# Substitutions in a minibinder against UPF0102 protein CO179_05015

The target was the UPF0102 protein CO179_05015 from Katanobacteria.

Target sequence: MEDRMQVGAWGEHRATTYLVENGFTILARNWRFKNRHEIDIVATKDDELVAIEVKTHAYPQETMPFEQVTKSKSRQITQALEIFAKEHNAHNMPLRIDVISIIRHPFSLEYFKSADFTL

Starting binder: MLSLKEQLQLISKKGMEEVAKEIKEKYPFVEVEESFTPLQDGSIIIGLFVFLGDEYLVNLQGVSPPNKSAEEIAKKIKEEAEKIIEEYLKNQ

This is the structural model for those sequences.
Amino acid sequence: MEDRMQVGAWGEHRATTYLVENGFTILARNWRFKNRHEIDIVATKDDELVAIEVKTHAYPQETMPFEQVTKSKSRQITQALEIFAKEHNAHNMPLRIDVISIIRHPFSLEYFKSADFTL
Amino acid sequence: MLSLKEQLQLISKKGMEEVAKEIKEKYPFVEVEESFTPLQDGSIIIGLFVFLGDEYLVNLQGVSPPNKSAEEIAKKIKEEAEKIIEEYLKNQ
Repeated sequence: MEDRMQVGAWGEHRATTYLVENGFTILARNWRFKNRHEIDIVATKDDELVAIEVKTHAYPQETMPFEQVTKSKSRQITQALEIFAKEHNAHNMPLRIDVISIIRHPFSLEYFKSADFTL
Repeated sequence: MLSLKEQLQLISKKGMEEVAKEIKEKYPFVEVEESFTPLQDGSIIIGLFVFLGDEYLVNLQGVSPPNKSAEEIAKKIKEEAEKIIEEYLKNQ
């Protein structure tokens, strides 16, 4: 595998720092299968396989809605995570979708465990 | 005593910190953030983010495979970042 450079995602970098500091092991970033299945961060902690969706905002919005994925997005992420688990000999691990919501100014990070309707 | 994997990670982390420091020194009007993420498989993801106010001036990441430090891609990121910033300055 060769080095590669690409457009970055500041929020995902801040999210992975948070995850590592909180005992997660990062398995993949921007994981894609056939351009239809994309997971921002795949990580593991406590023998669970977790897909983390990262939402980034420059400023607080007047209303900060509950951060979760839609049913359609949740199904897509679940399908991708099942494929990831199969490819990495982890398909027997419990699967979970979490959301990290980040605001840049002022910096804040909220973590939403099990933030989906399908798992 | 650090394993080879830990040595490569340390070199990569310090290399990216140094890139960020050099960019900030050369262009003090920007905000600079760098990042370093080791993956379980031994690959390394690094990022360089240069902001002018609320907007990215530079927004780059690189991925280095297992058993290789991220020094080479960090150098490429620095060079591309400088190119982007210099183009911005030329158009002021």

All structures and binding outcomes below were computed, and none was measured experimentally.

## T37H

Binder Thr37, in the first strand, hydrogen-bonded to target Thr16 and packed on Ile26. Variant T37H was predicted to be an improved binder and became the current lead. His37 lay against target His13, Thr16 and Thr17 and hydrogen-bonded to Thr17, including its backbone. The larger polar ring probably fitted this helix face better, although binder Gln61 lost its hydrogen bond to target Arg29.

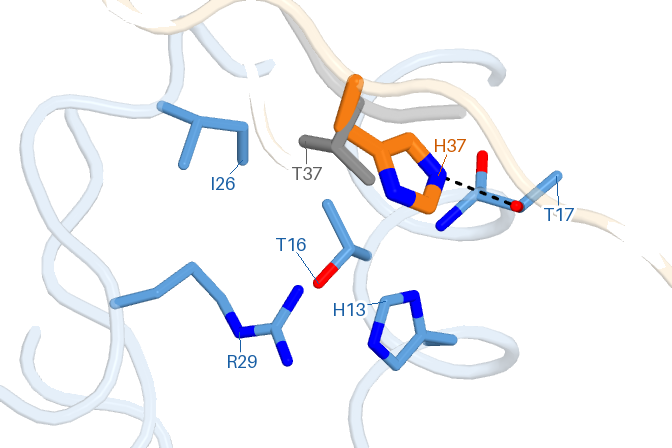
T37H near target His13, Thr16, Thr17 and Ile26, with the old side chain gray, the new one orange and target residues blue. Each close-up shows one of several predicted models, with close polar atoms joined by dashes; a bond that most other predictions lack is treated as absent in the text.

## Y56M and Q61E

In the third strand, binder Tyr56 rested on target Trp10, while binder Gln61 touched target Gly8, hydrogen-bonded to His13 and paired backbones with Gln6. Relative to the current lead, the two substitutions strengthened the predicted interaction, and both were carried forward. Met56 still touched Trp10. Glu61 kept those hydrogen bonds and added another to Gln6 and a salt bridge to target Arg29. Charge pairing plausibly helped, but neither substitution was tested alone.

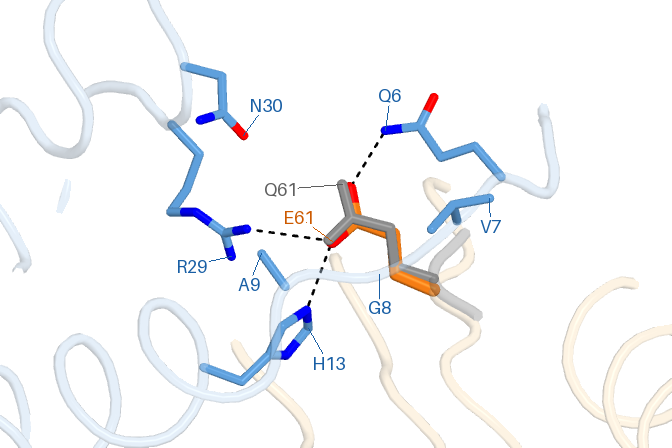
Q61E with target Gln6, Gly8, His13 and Arg29.

## G47K

Binder Gly47, in the second strand, only grazed target His13. The G47K variant was dropped, with far worse predicted binding. No reliable complex emerged, so new contacts could not be assessed. There may have been no room for a long, charged side chain so near His13.

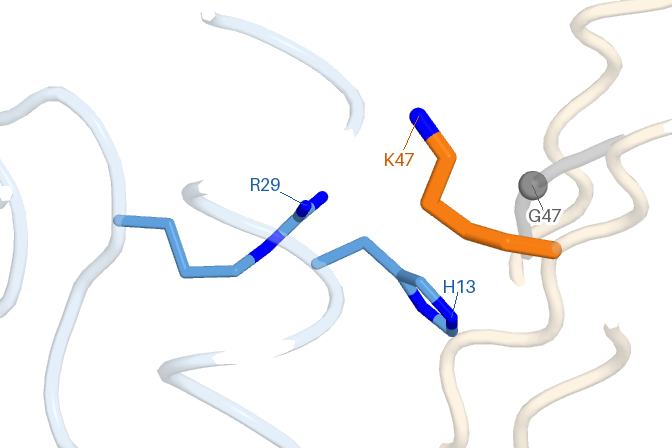
G47K with target His13 and Arg29.

## F49M

Binder Phe49, also in the second strand, packed against target Gly8, Ala9, Trp10 and His13. Under F49M, predicted binding was much worse, and the variant was rejected. Its placement on the target was uncertain. A flexible methionine probably could not replace the broad, rigid ring beside the target's aromatic residues.

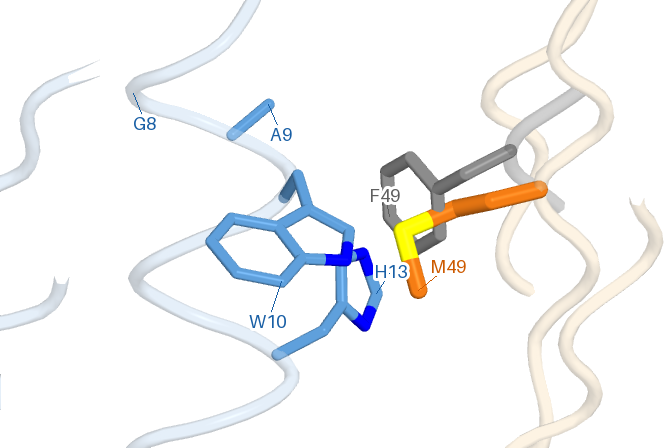
F49M with target Gly8, Ala9, Trp10 and His13.

## E61M

Binder Glu61 hydrogen-bonded to target Gln6 and His13 and formed a salt bridge with Arg29. With E61M, the binder was predicted to hold the target far more loosely, so Glu61 stayed. The modelling gave no dependable arrangement. Methionine has neither a charge nor a good hydrogen-bonding group, which likely left this polar site unsatisfied.

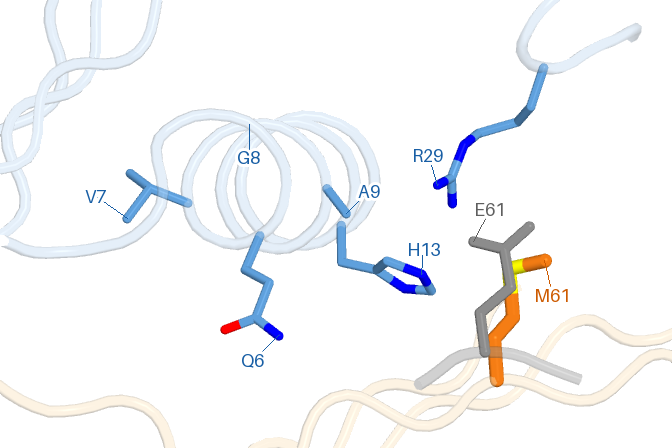
E61M with target Gln6, His13 and Arg29.

## I45E and N59Y

Binder Ile45, in the second strand, leaned on target Arg29, and binder Asn59, in the third, hydrogen-bonded to the backbone of target Gly8. The variant behaved as a severely compromised binder in the prediction and was discarded. Glu45 formed a salt bridge with Arg29 and binder Tyr59 packed on target Gln6 and Ala9. However, the binder shifted, separating its Leu39 from target Ile26 and breaking hydrogen bonds to His13 from Ser35 and to Thr17 from His37. Tyrosine's bulk or a second acid near Arg29 could have been responsible.

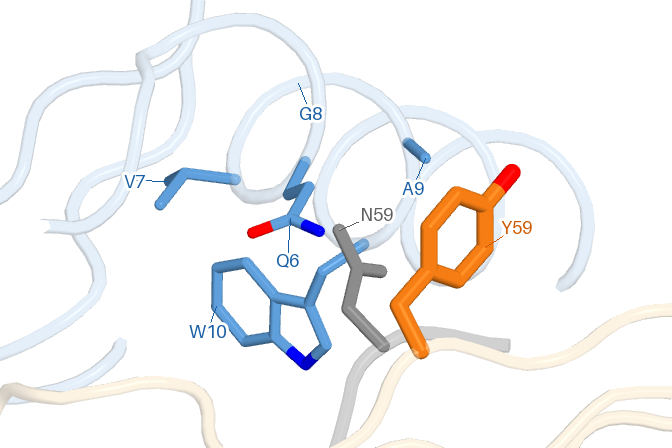
N59Y with target Gln6, Gly8 and Ala9.

## H37R and E72D

Binder His37 contacted target His13, Thr16 and Thr17, while Glu72, in the binder's second helix, sat near the like-charged target Asp3. Together, these substitutions greatly weakened the predicted interaction, and neither was kept. Arg37 touched only Thr16, Asp72 hardly reached Asp3, and binder Ser35 and Glu61 lost their hydrogen bonds to His13. Losing the histidine's fit seemed the likelier cause, though it was not isolated.

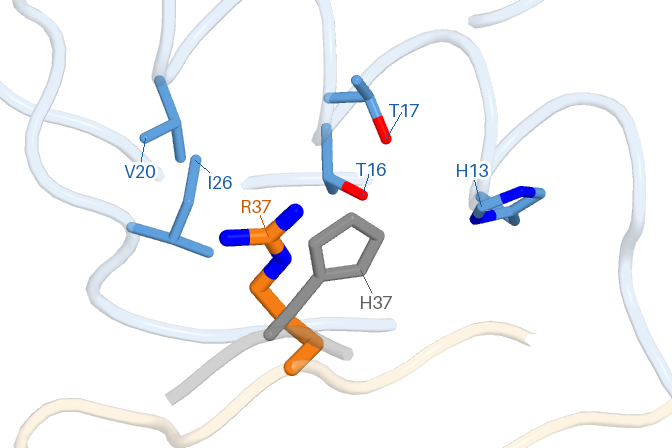
H37R with target His13, Thr16 and Thr17.

## K68E

Binder Lys68, in a loop, formed a salt bridge with target Asp3. The K68E variant brought no predicted gain or loss, and the current lead stood. Glu68 had no lasting contact with the target, and nearby contacts with target Glu2 and Arg4 disappeared. This peripheral salt bridge apparently contributed little.

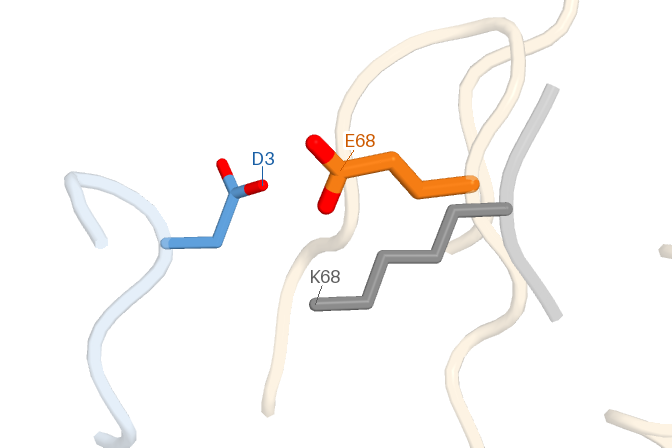
K68E with target Asp3.

## L39Y

Binder Leu39, in the first strand, packed on target Ile26. Under L39Y, predicted binding was worse, so leucine was retained. Tyr39 still touched Ile26, but binder Gln40 lost its backbone hydrogen bond to that residue, and binder His37 came away from target His13. The larger ring probably displaced its neighbors.

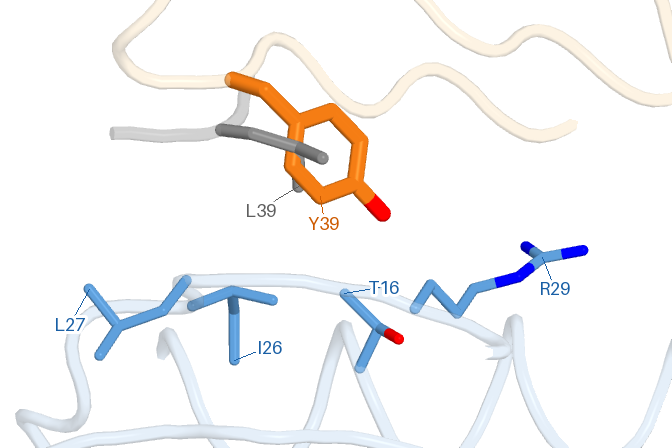
L39Y with target Thr16, Ile26, Leu27 and Arg29.

## D54A

Binder Asp54, in a loop, hydrogen-bonded to target Tyr59 and His105. With D54A, the binder was expected to hold the target about as well as the current lead, which stayed in place. Ala54 scarcely touched either residue, suggesting that these loop-to-loop hydrogen bonds were dispensable.

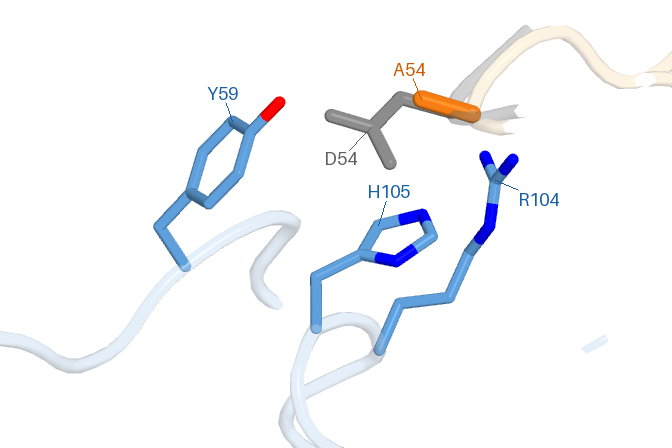
D54A with target Tyr59, Arg104 and His105.

## P65N

Binder Pro65, in the loop after the third strand, rested against target Glu2 and Asp3. Variant P65N was modelled as a poorer binder and was set aside. Asn65 made no persistent contact. Binder Val63 lost its backbone pairing with target Arg4, and binder Glu61 lost side-chain hydrogen bonds to target Gln6 and His13. Proline's rigidity may have held the preceding strand in position.

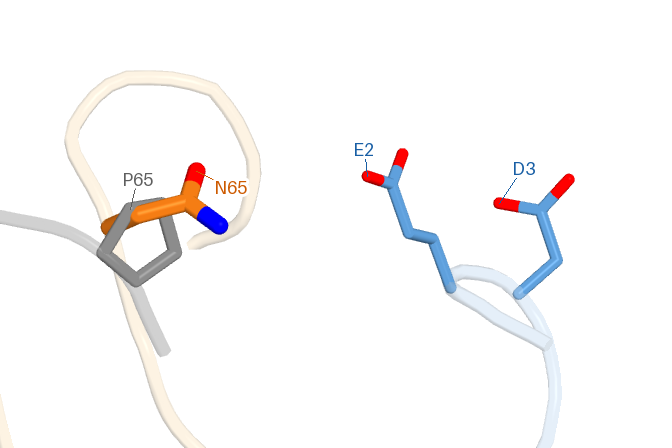
P65N with target Glu2 and Asp3.

## E61D and K76G

Binder Glu61 linked target Gln6, His13 and Arg29, whereas Lys76, in the binder's second helix, only brushed target Met5. Relative to the current lead, the pair weakened the predicted interaction and was not adopted. Asp61 retained His13 and Arg29 but lost Gln6, and Gly76 had no stable contact. The binder moved, breaking the backbone bond between its Gln40 and target Ile26. Either aspartate's shorter reach or glycine's tendency to destabilize helices could explain the decline.

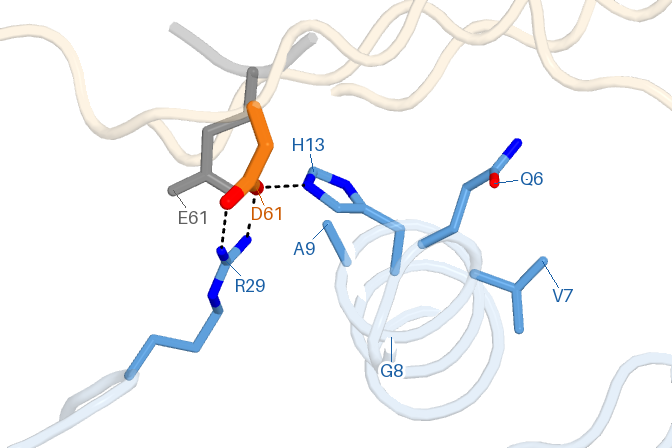
E61D with target Gln6, Ala9, His13 and Arg29.

## E31Y and K68N

Binder Glu31, in the first strand, formed a salt bridge with target Arg104, as binder Lys68 did with target Asp3. The variant offered neither gain nor loss in predicted binding and was not carried forward. Tyr31 made no consistent contact and Asn68 just skimmed Asp3. Both salt bridges appeared expendable, although new contacts from binder Asp54 and Met56 to target His105 and Arg104 may have compensated.

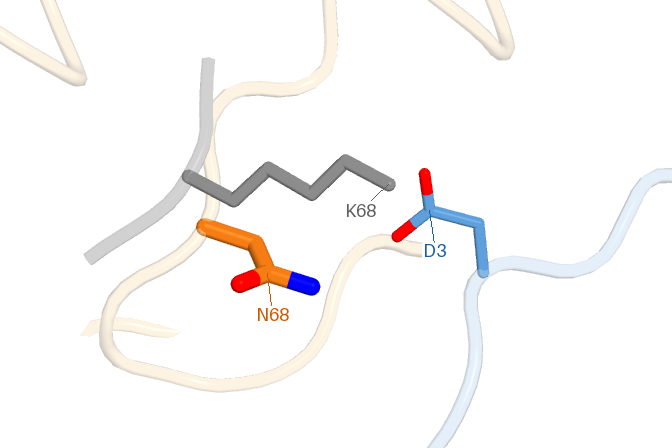
K68N with target Asp3.

## Q40K and F49L

Binder Gln40, in a loop, touched target Thr25 and Leu27 and paired backbones with Ile26. Binder Phe49 covered target Gly8, Ala9, Trp10 and His13. Under these substitutions, predicted binding was far worse, and both were rejected. No trustworthy complex was obtained. As with F49M, removing the aromatic ring may have been enough, leaving the effect of Q40K unknown.

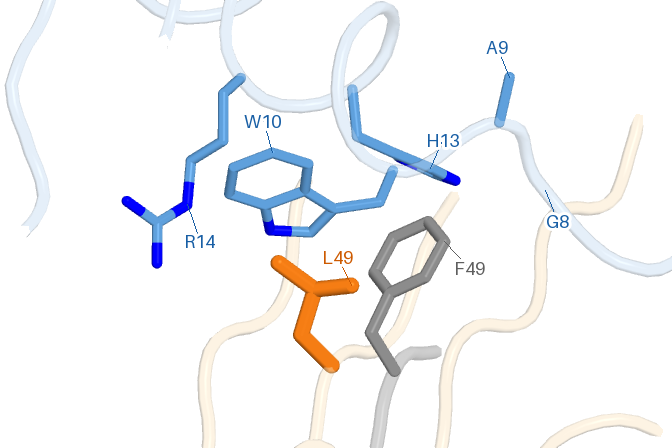
F49L with target Gly8, Ala9, Trp10 and His13.

## N59T

Binder Asn59 packed on target Gly8 and hydrogen-bonded to its backbone. With N59T, the binder was predicted to grip the target more tightly, and the variant became the current lead. Thr59 packed on and hydrogen-bonded to target Gln6. The binder shifted, bringing its Met56 against target Gln6 and Val7, while its Glu61 lost backbone pairing with Gln6. Small, strand-favoring threonine may have suited this arrangement, but similar Met56 contacts had arisen in poorer variants and could not alone explain the gain.

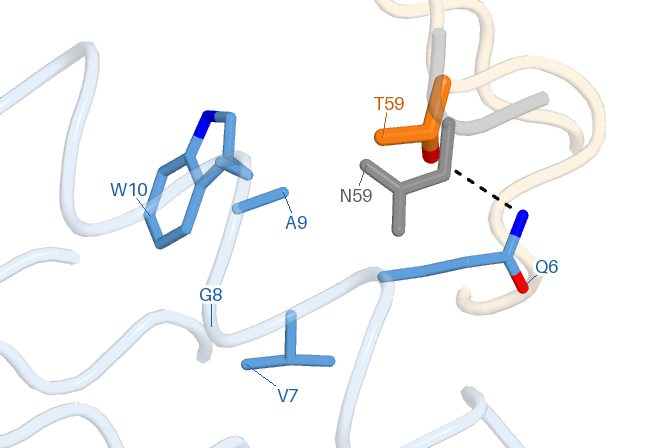
N59T with target Gln6, Val7 and Gly8.

## E33N

Binder Glu33, in the first strand, hydrogen-bonded to target Trp10 and formed a salt bridge with Arg14. Variant E33N was computed to be a much poorer binder and was discarded. Asn33 kept the bond to Trp10 but lost the salt bridge, suggesting that glutamate's charge and reach mattered here.

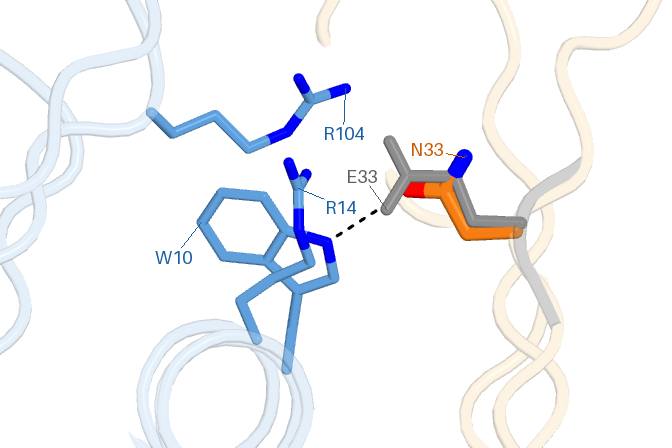
E33N with target Trp10, Arg14 and Arg104.

## The resulting design

The best design combined T37H, Y56M, N59T and Q61E. It had a confidently modelled interface and was predicted to bind far better than the starting binder.

Final binder: MLSLKEQLQLISKKGMEEVAKEIKEKYPFVEVEESFHPLQDGSIIIGLFVFLGDEMLVTLEGVSPPNKSAEEIAKKIKEEAEKIIEEYLKNQ

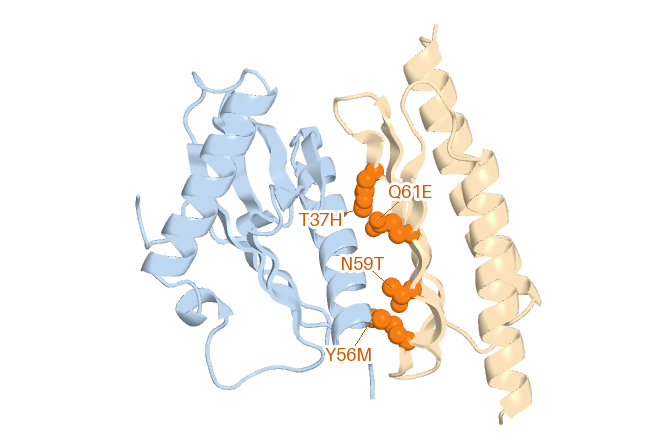
The whole final complex, with the target pale blue, the binder pale orange and side chains that differ from the start as orange spheres.

## What the target favored

The predictions favored a binder sheet laid against the target helix bearing Gln6, Trp10 and His13. At binder position 49 they favored aromatic phenylalanine against Trp10 and His13, and at 37, histidine reaching Thr17. Glutamates at binder positions 33 and 61 suited target Arg14 and Arg29, respectively. Small, polar threonine at 59 suited target Gln6, with methionine at 56 packing alongside. Leucine at 39 fitted target Ile26 while preserving the neighboring backbone bond.

The predictions argued against lysine in place of binder Gly47, a bulky ring at 39, loss of the ring at 49, asparagine at 33 and methionine at 61. Binder Pro65 also seemed worth keeping, although it no longer touched the target in the final model. Peripheral salt bridges and hydrogen bonds from binder positions 31, 54 and 68 appeared to matter little.